The starting design was a nanobody modelled against a largely helical surface of a bacterial gluconate 2-dehydrogenase subunit 3 family protein. Every structure and outcome described here was computed, and none was measured.

Target sequence: MQRVFCAVVTTVVPEAAQLDAAGWTDLERIVERALADRPTSLRRGLKLFLRLIDLIAVARYARRFSALDAARRARLLAYIERAPLLLMRRGLWGLRTLAFMGYYGRPTAAREIGYRADPRGWDVRR

Starting nanobody: DVQLVESGGGLVQPGGSLRLSCAASESISSYDPLAWYRQGPGEQRELVAVIFSGGVTDYADSVKGRFTISRDNAKNMVYLLMSNLRPEDTAVYYCNRFYYEPWGQGTQVTVSS

Residues are numbered sequentially along each chain, without an antibody scheme. In the binder's CDR3, F98 lay against target T97, L98 and M101 and made a backbone hydrogen bond to R38, while binder Y99 rested on target R38 and L42. P33 of CDR1 met target M101, and F52 and V56 of CDR2 together covered target F100, M101 and Y104. Binder L47, D58 and A60 gathered around target W93, and binder E46 and D58 formed salt bridges with target R90 and R96, respectively. Each step altered the template, meaning the best binder so far.

The first change, Y99->N, was predicted to be very harmful. The tyrosine had leaned on target R38 and L42, and with asparagine the binder could not be placed confidently. A short amide probably could not replace the ring's broad surface in this setting, and the template stayed as it was.

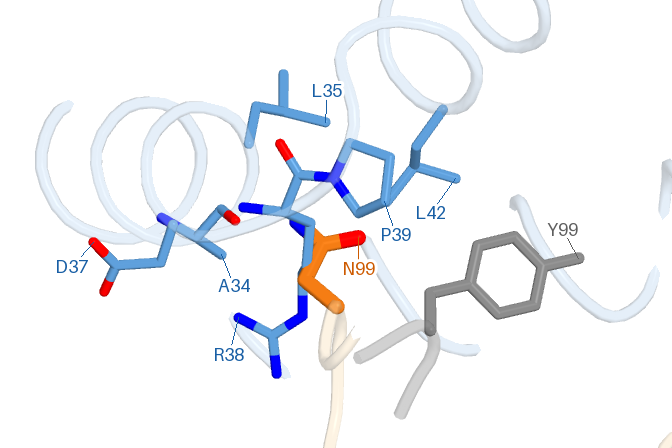
Y99->N is laid onto the earlier pose near target R38, P39 and L42, with the old side chain gray, the new one orange and target residues blue. These views use one predicted model apiece and draw its polar contacts as dashes; only those that persist from model to model count as bonds in the text.

The calculation strongly disfavored F98->S. Phenylalanine had covered target T97, L98 and M101, whereas the serine variant had no reliable pose. This suggests that a small hydroxyl side chain left too much of that mostly nonpolar patch uncovered.

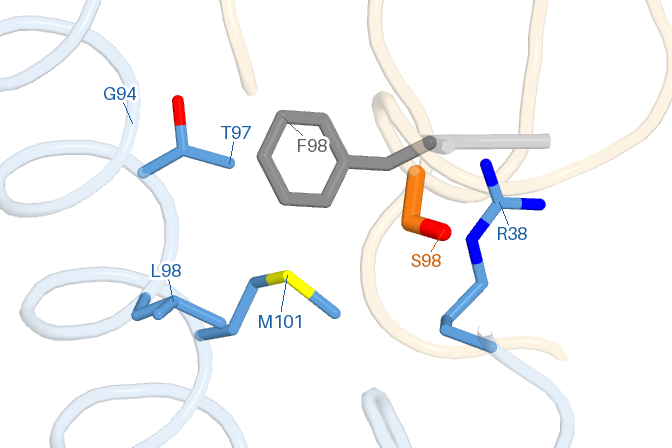
F98->S is shown with target R38, T97, L98 and M101.

Y59->K/Y100->R was predicted to be harmful. Binder Y59 had only grazed target W93, and binder Y100 had only grazed target D37 and R38, yet the variant's placement became uncertain. Such faint contacts do not explain the loss.

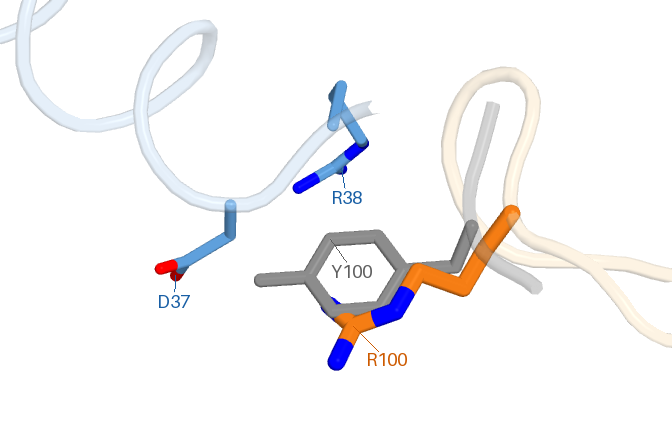
Y100->R appears beside target D37 and R38.

The next step, Y31->Q/S53->N, was favored by the calculation and became the template. Neither old residue had held a steady contact, but Q31 now lay against target G105, and N53 hydrogen-bonded to the backbone of target Y104. The pose shifted, giving binder D32 a salt bridge with target R38 and moving binder R97 away from that like charge, although binder V56 and D58 lost some packing. Amides make good partners for exposed backbone, which may explain the gain, but neither change was tested alone.

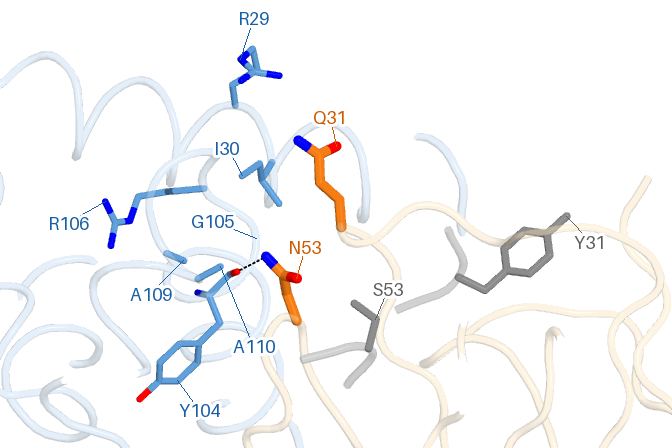
Y31->Q and S53->N are shown among target I30, Y104, G105 and A109.

P33->L/F98->V was strongly disfavored. Both original residues had touched target M101, with F98 also reaching target T97 and L98, and no dependable pose emerged without them. Valine may have been too short for the patch, or losing proline may have reshaped CDR1.

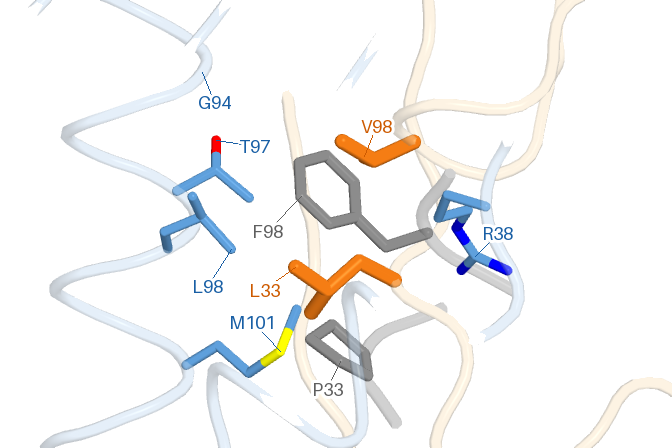
P33->L and F98->V are drawn with target T97, L98 and M101.

A large penalty was also predicted for N53->G/Y99->R. It removed both the amide bonded to the backbone of target Y104 and the ring lying on target R38 and L42, leaving the binder's position unresolved. Repulsion between the new arginine and target R38 is one possible contributor.

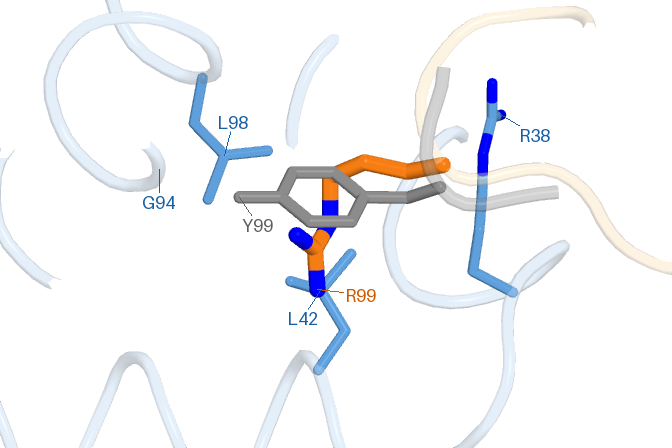
Y99->R is laid onto the earlier pose beside target R38, L42 and L98.

On its own, P33->Q was predicted to be very harmful. Glutamine kept proline's contact with target M101 and even added a hydrogen bond to its backbone. Elsewhere, however, target R38 lost its salt bridge with binder D32, its hydrogen bond with binder F98 and its packing with binder Y100. The new contacts apparently could not repay the disruption around that arginine.

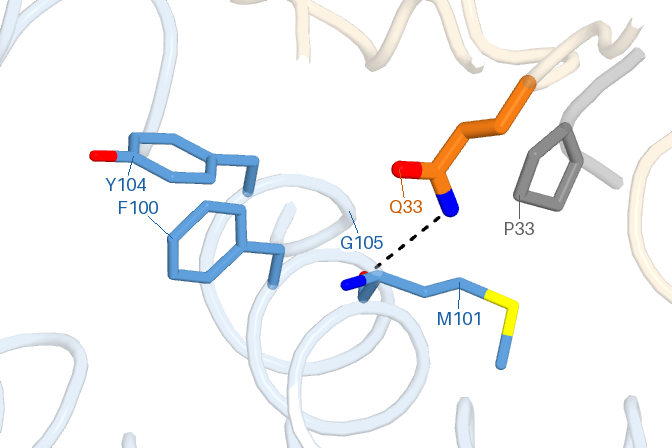
P33->Q is shown near target F100, M101, Y104 and G105.

F98->W/Y99->D came out as harmless in the calculation, but brought no clear gain and was not kept. Tryptophan preserved the contacts of F98 and extended to target L42 and G94, while aspartate only skimmed target R38 and L42, where tyrosine had rested. The larger ring may have compensated for the lost tyrosine, so a neutral pair need not mean two neutral changes.

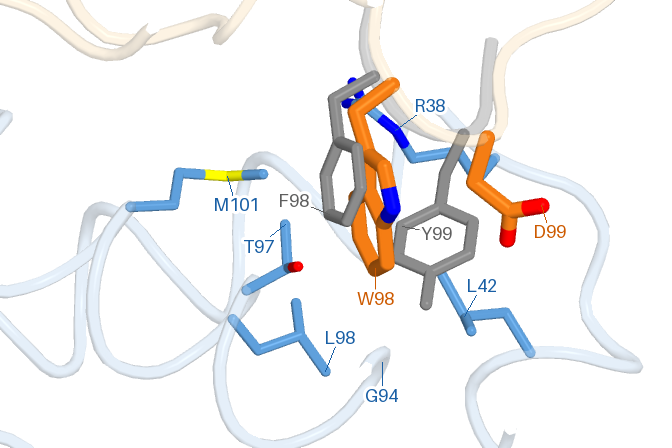
F98->W and Y99->D appear with target R38, L42, G94, T97, L98 and M101.

The calculation disfavored F52->Y/Y100->I. Each new side chain kept its predecessor's partners: target T97, F100 and M101 for position 52, and target R38 for position 100. The pose moved, though, and despite some new packing, binder D32 lost its salt bridge with target R38 and binder E101 left target P39. Those losses may account for the result, and either change could have caused them.

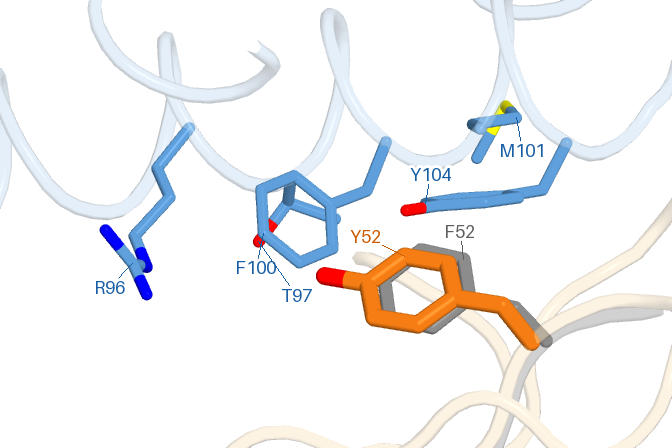
F52->Y is drawn against target T97, F100, M101 and Y104.

F52->Y/D58->L was predicted to be severely harmful, and gave no trustworthy pose. Binder D58 had paired with target R96 and touched target F100. Leucine could not form that salt bridge, and the tyrosine brought a hydroxyl toward a mostly nonpolar surface, so both changes were plausible causes.

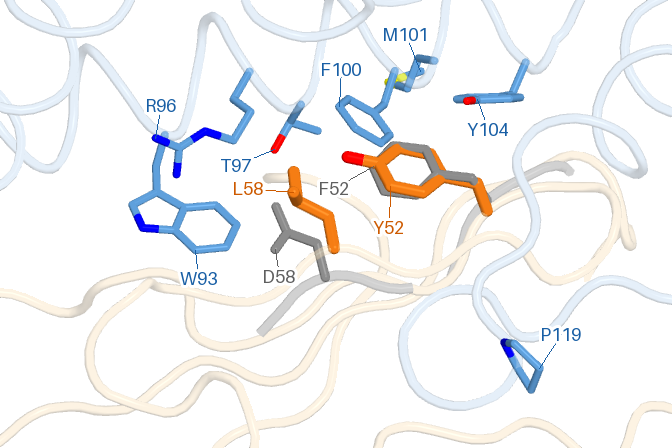
F52->Y and D58->L are shown with target W93, R96, F100 and M101.

Y100->K was predicted to be helpful and was carried forward. Tyrosine had simply rested on target R38, whereas lysine kept that contact and added a salt bridge with target D37. Farther away, binder L47 gained a backbone hydrogen bond to target W93 and packing against T97. A flexible chain ending in a positive charge seems to have suited this spot. The earlier arginine here had come with a second change and on an older template, so it was not a clean test of charge.

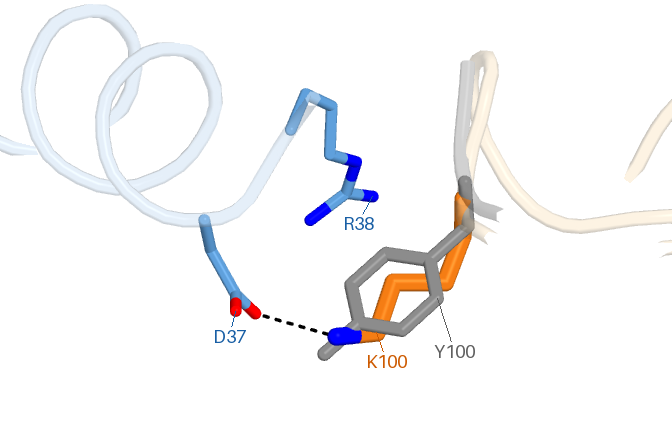
Y100->K is shown next to target D37 and R38.

Against this template, F98->N/K100->R was heavily disfavored. The ring had by now spanned target L42, T97, L98 and M101, and the lysine had paired with target D37, but the variant could not be positioned with confidence. Since arginine preserves the charge, the lost ring is the likelier cause, in line with the serine result.

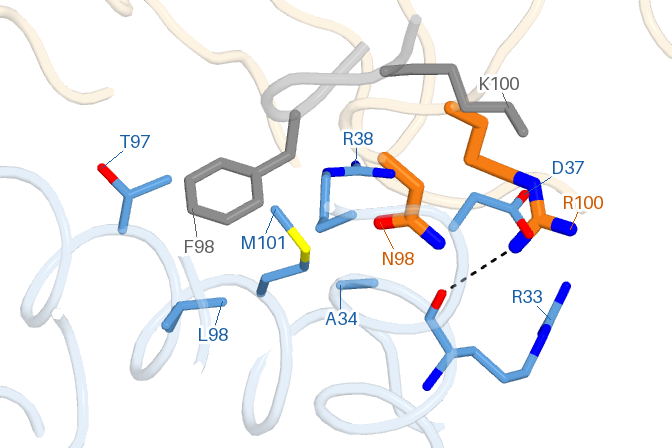
F98->N and K100->R appear among target D37, R38, T97, L98 and M101.

The prediction for S29->Q/F98->I was that it would be harmful. Binder position 29 made no lasting contact before or after. Isoleucine at 98 retained only target M101, and as the pose shifted, binder Y99 moved onto target L98 and M101 while binder D32 lost its salt bridge with target R38. Being hydrophobic was apparently not enough without a ring's reach, though the change was not isolated.

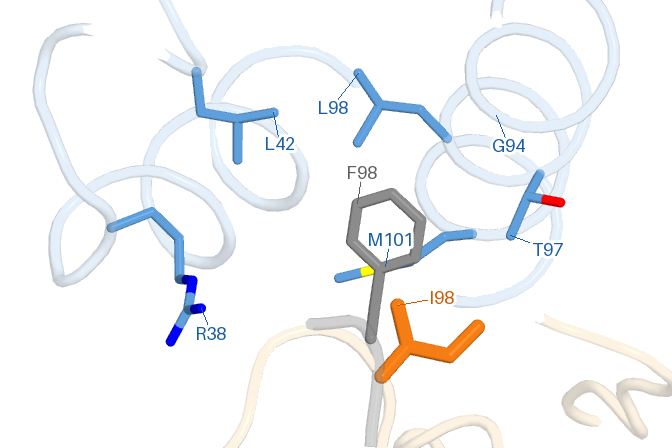
F98->I is drawn with target R38, L42, T97, L98 and M101.

The calculation favored Y59->L/R97->H, and both changes entered the template. Old and new residues alike only brushed the target, at W93 for position 59 and R38 for position 97. Elsewhere, binder N53 settled against target Y104, binder F98 reached target G94, and binder K64 no longer sat close to the like charge of target R96. The benefit may have been indirect, perhaps aided by less positive charge near target R38, but the local contacts do not explain it.

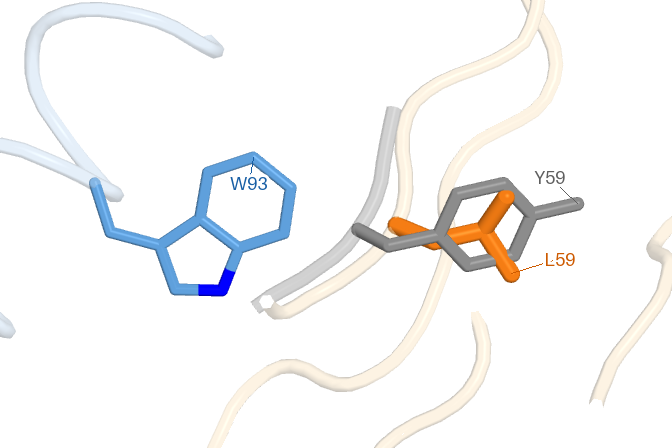
Y59->L is shown beside target W93.

L59->I was predicted to be harmless but no better, so leucine stayed. Both isomers made only glancing contact with target W93. Binder D58 gained packing on target R96 while binder A60 lost it on target W93, seemingly an even trade.

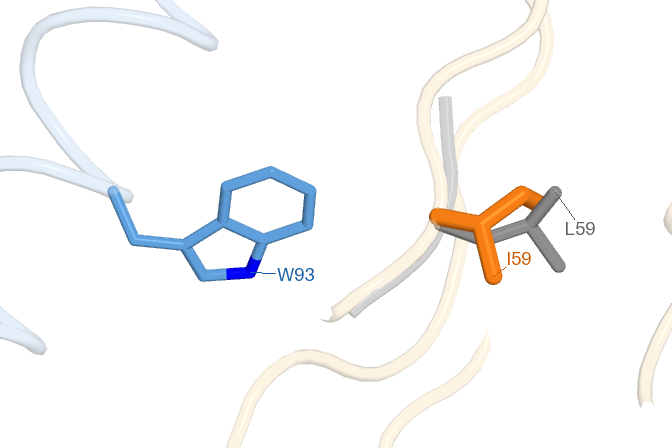
L59->I is drawn next to target W93.

F52->E was strongly disfavored by the calculation. Phenylalanine had nestled among target T97, F100, M101 and Y104, and glutamate yielded no convincing placement. Burying a carboxylate there would probably strip away its water without offering a positive partner.

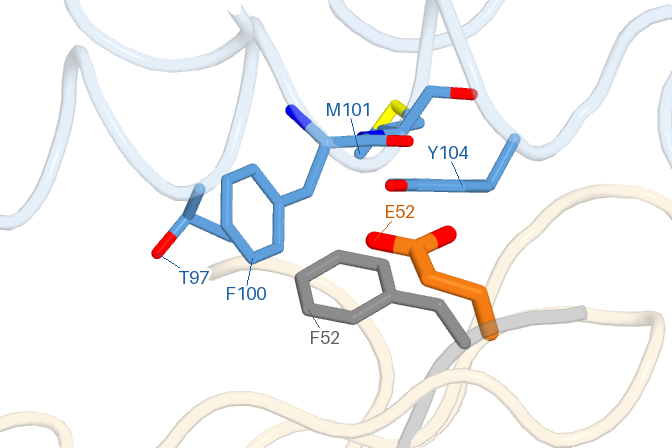
F52->E appears amid target T97, F100, M101 and Y104.

N53->S/Y99->R was predicted to do considerable harm. Serine lost the hydrogen bond to the backbone of target Y104 and scarcely reached that residue, while arginine kept tyrosine's contact with target L42. Binder F52 also lost touch with target Y104, and binder E46 lost its salt bridge with target R90. A looser fit around target Y104 may have contributed, although the arginine could share the blame.

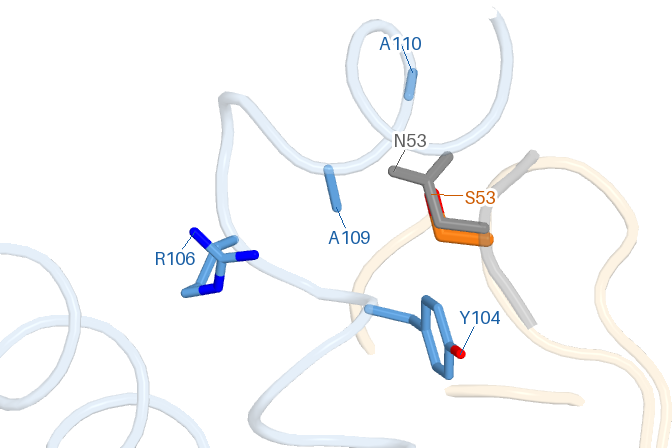
N53->S is shown near target Y104, R106, A109 and A110.

The best design overall carried Y31->Q/S53->N/Y59->L/R97->H/Y100->K. The calculation favored it by a wide margin over the start, and its interface was predicted with confidence.

Final nanobody: DVQLVESGGGLVQPGGSLRLSCAASESISSQDPLAWYRQGPGEQRELVAVIFNGGVTDLADSVKGRFTISRDNAKNMVYLLMSNLRPEDTAVYYCNHFYKEPWGQGTQVTVSS

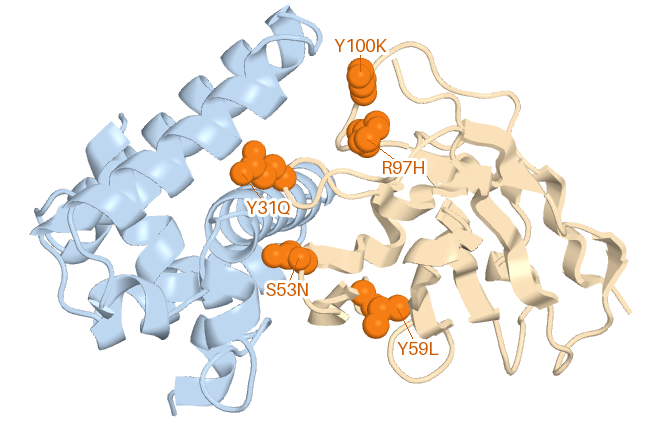
The whole final complex is shown with the target pale blue, the binder pale orange and the side chains that differ from the start as orange spheres.

Taken together, the predictions favored a binder that covered the target's helical patch of T97, L98, F100 and M101 with aromatic rings. That meant phenylalanine at binder positions 52 and 98, with proline retained at 33. Tryptophan at 98 was tolerated alongside aspartate at 99, but otherwise the preferred designs kept tyrosine at 99, against target L42.

Around this core, the predictions favored polar groups with matching partners. Binder Q31 and N53, introduced together, bonded to the backbone of target G105 and Y104. Binder K100 paired with target D37, and binder D32, E46 and D58 paired with target R38, R90 and R96, although these acids were never tested singly. Binder L47 and A60 rested on target W93, while position 59 accepted leucine or isoleucine about equally.

The predictions argued against small, polar or branched aliphatic residues at binder position 98, a negative charge at 52, and replacing the proline at 33. Tyrosine at 52 and arginine at 99 also fared poorly, though only ever in pairs. Variants that broke the contacts around target R38 were disfavored even when they gained new ones elsewhere.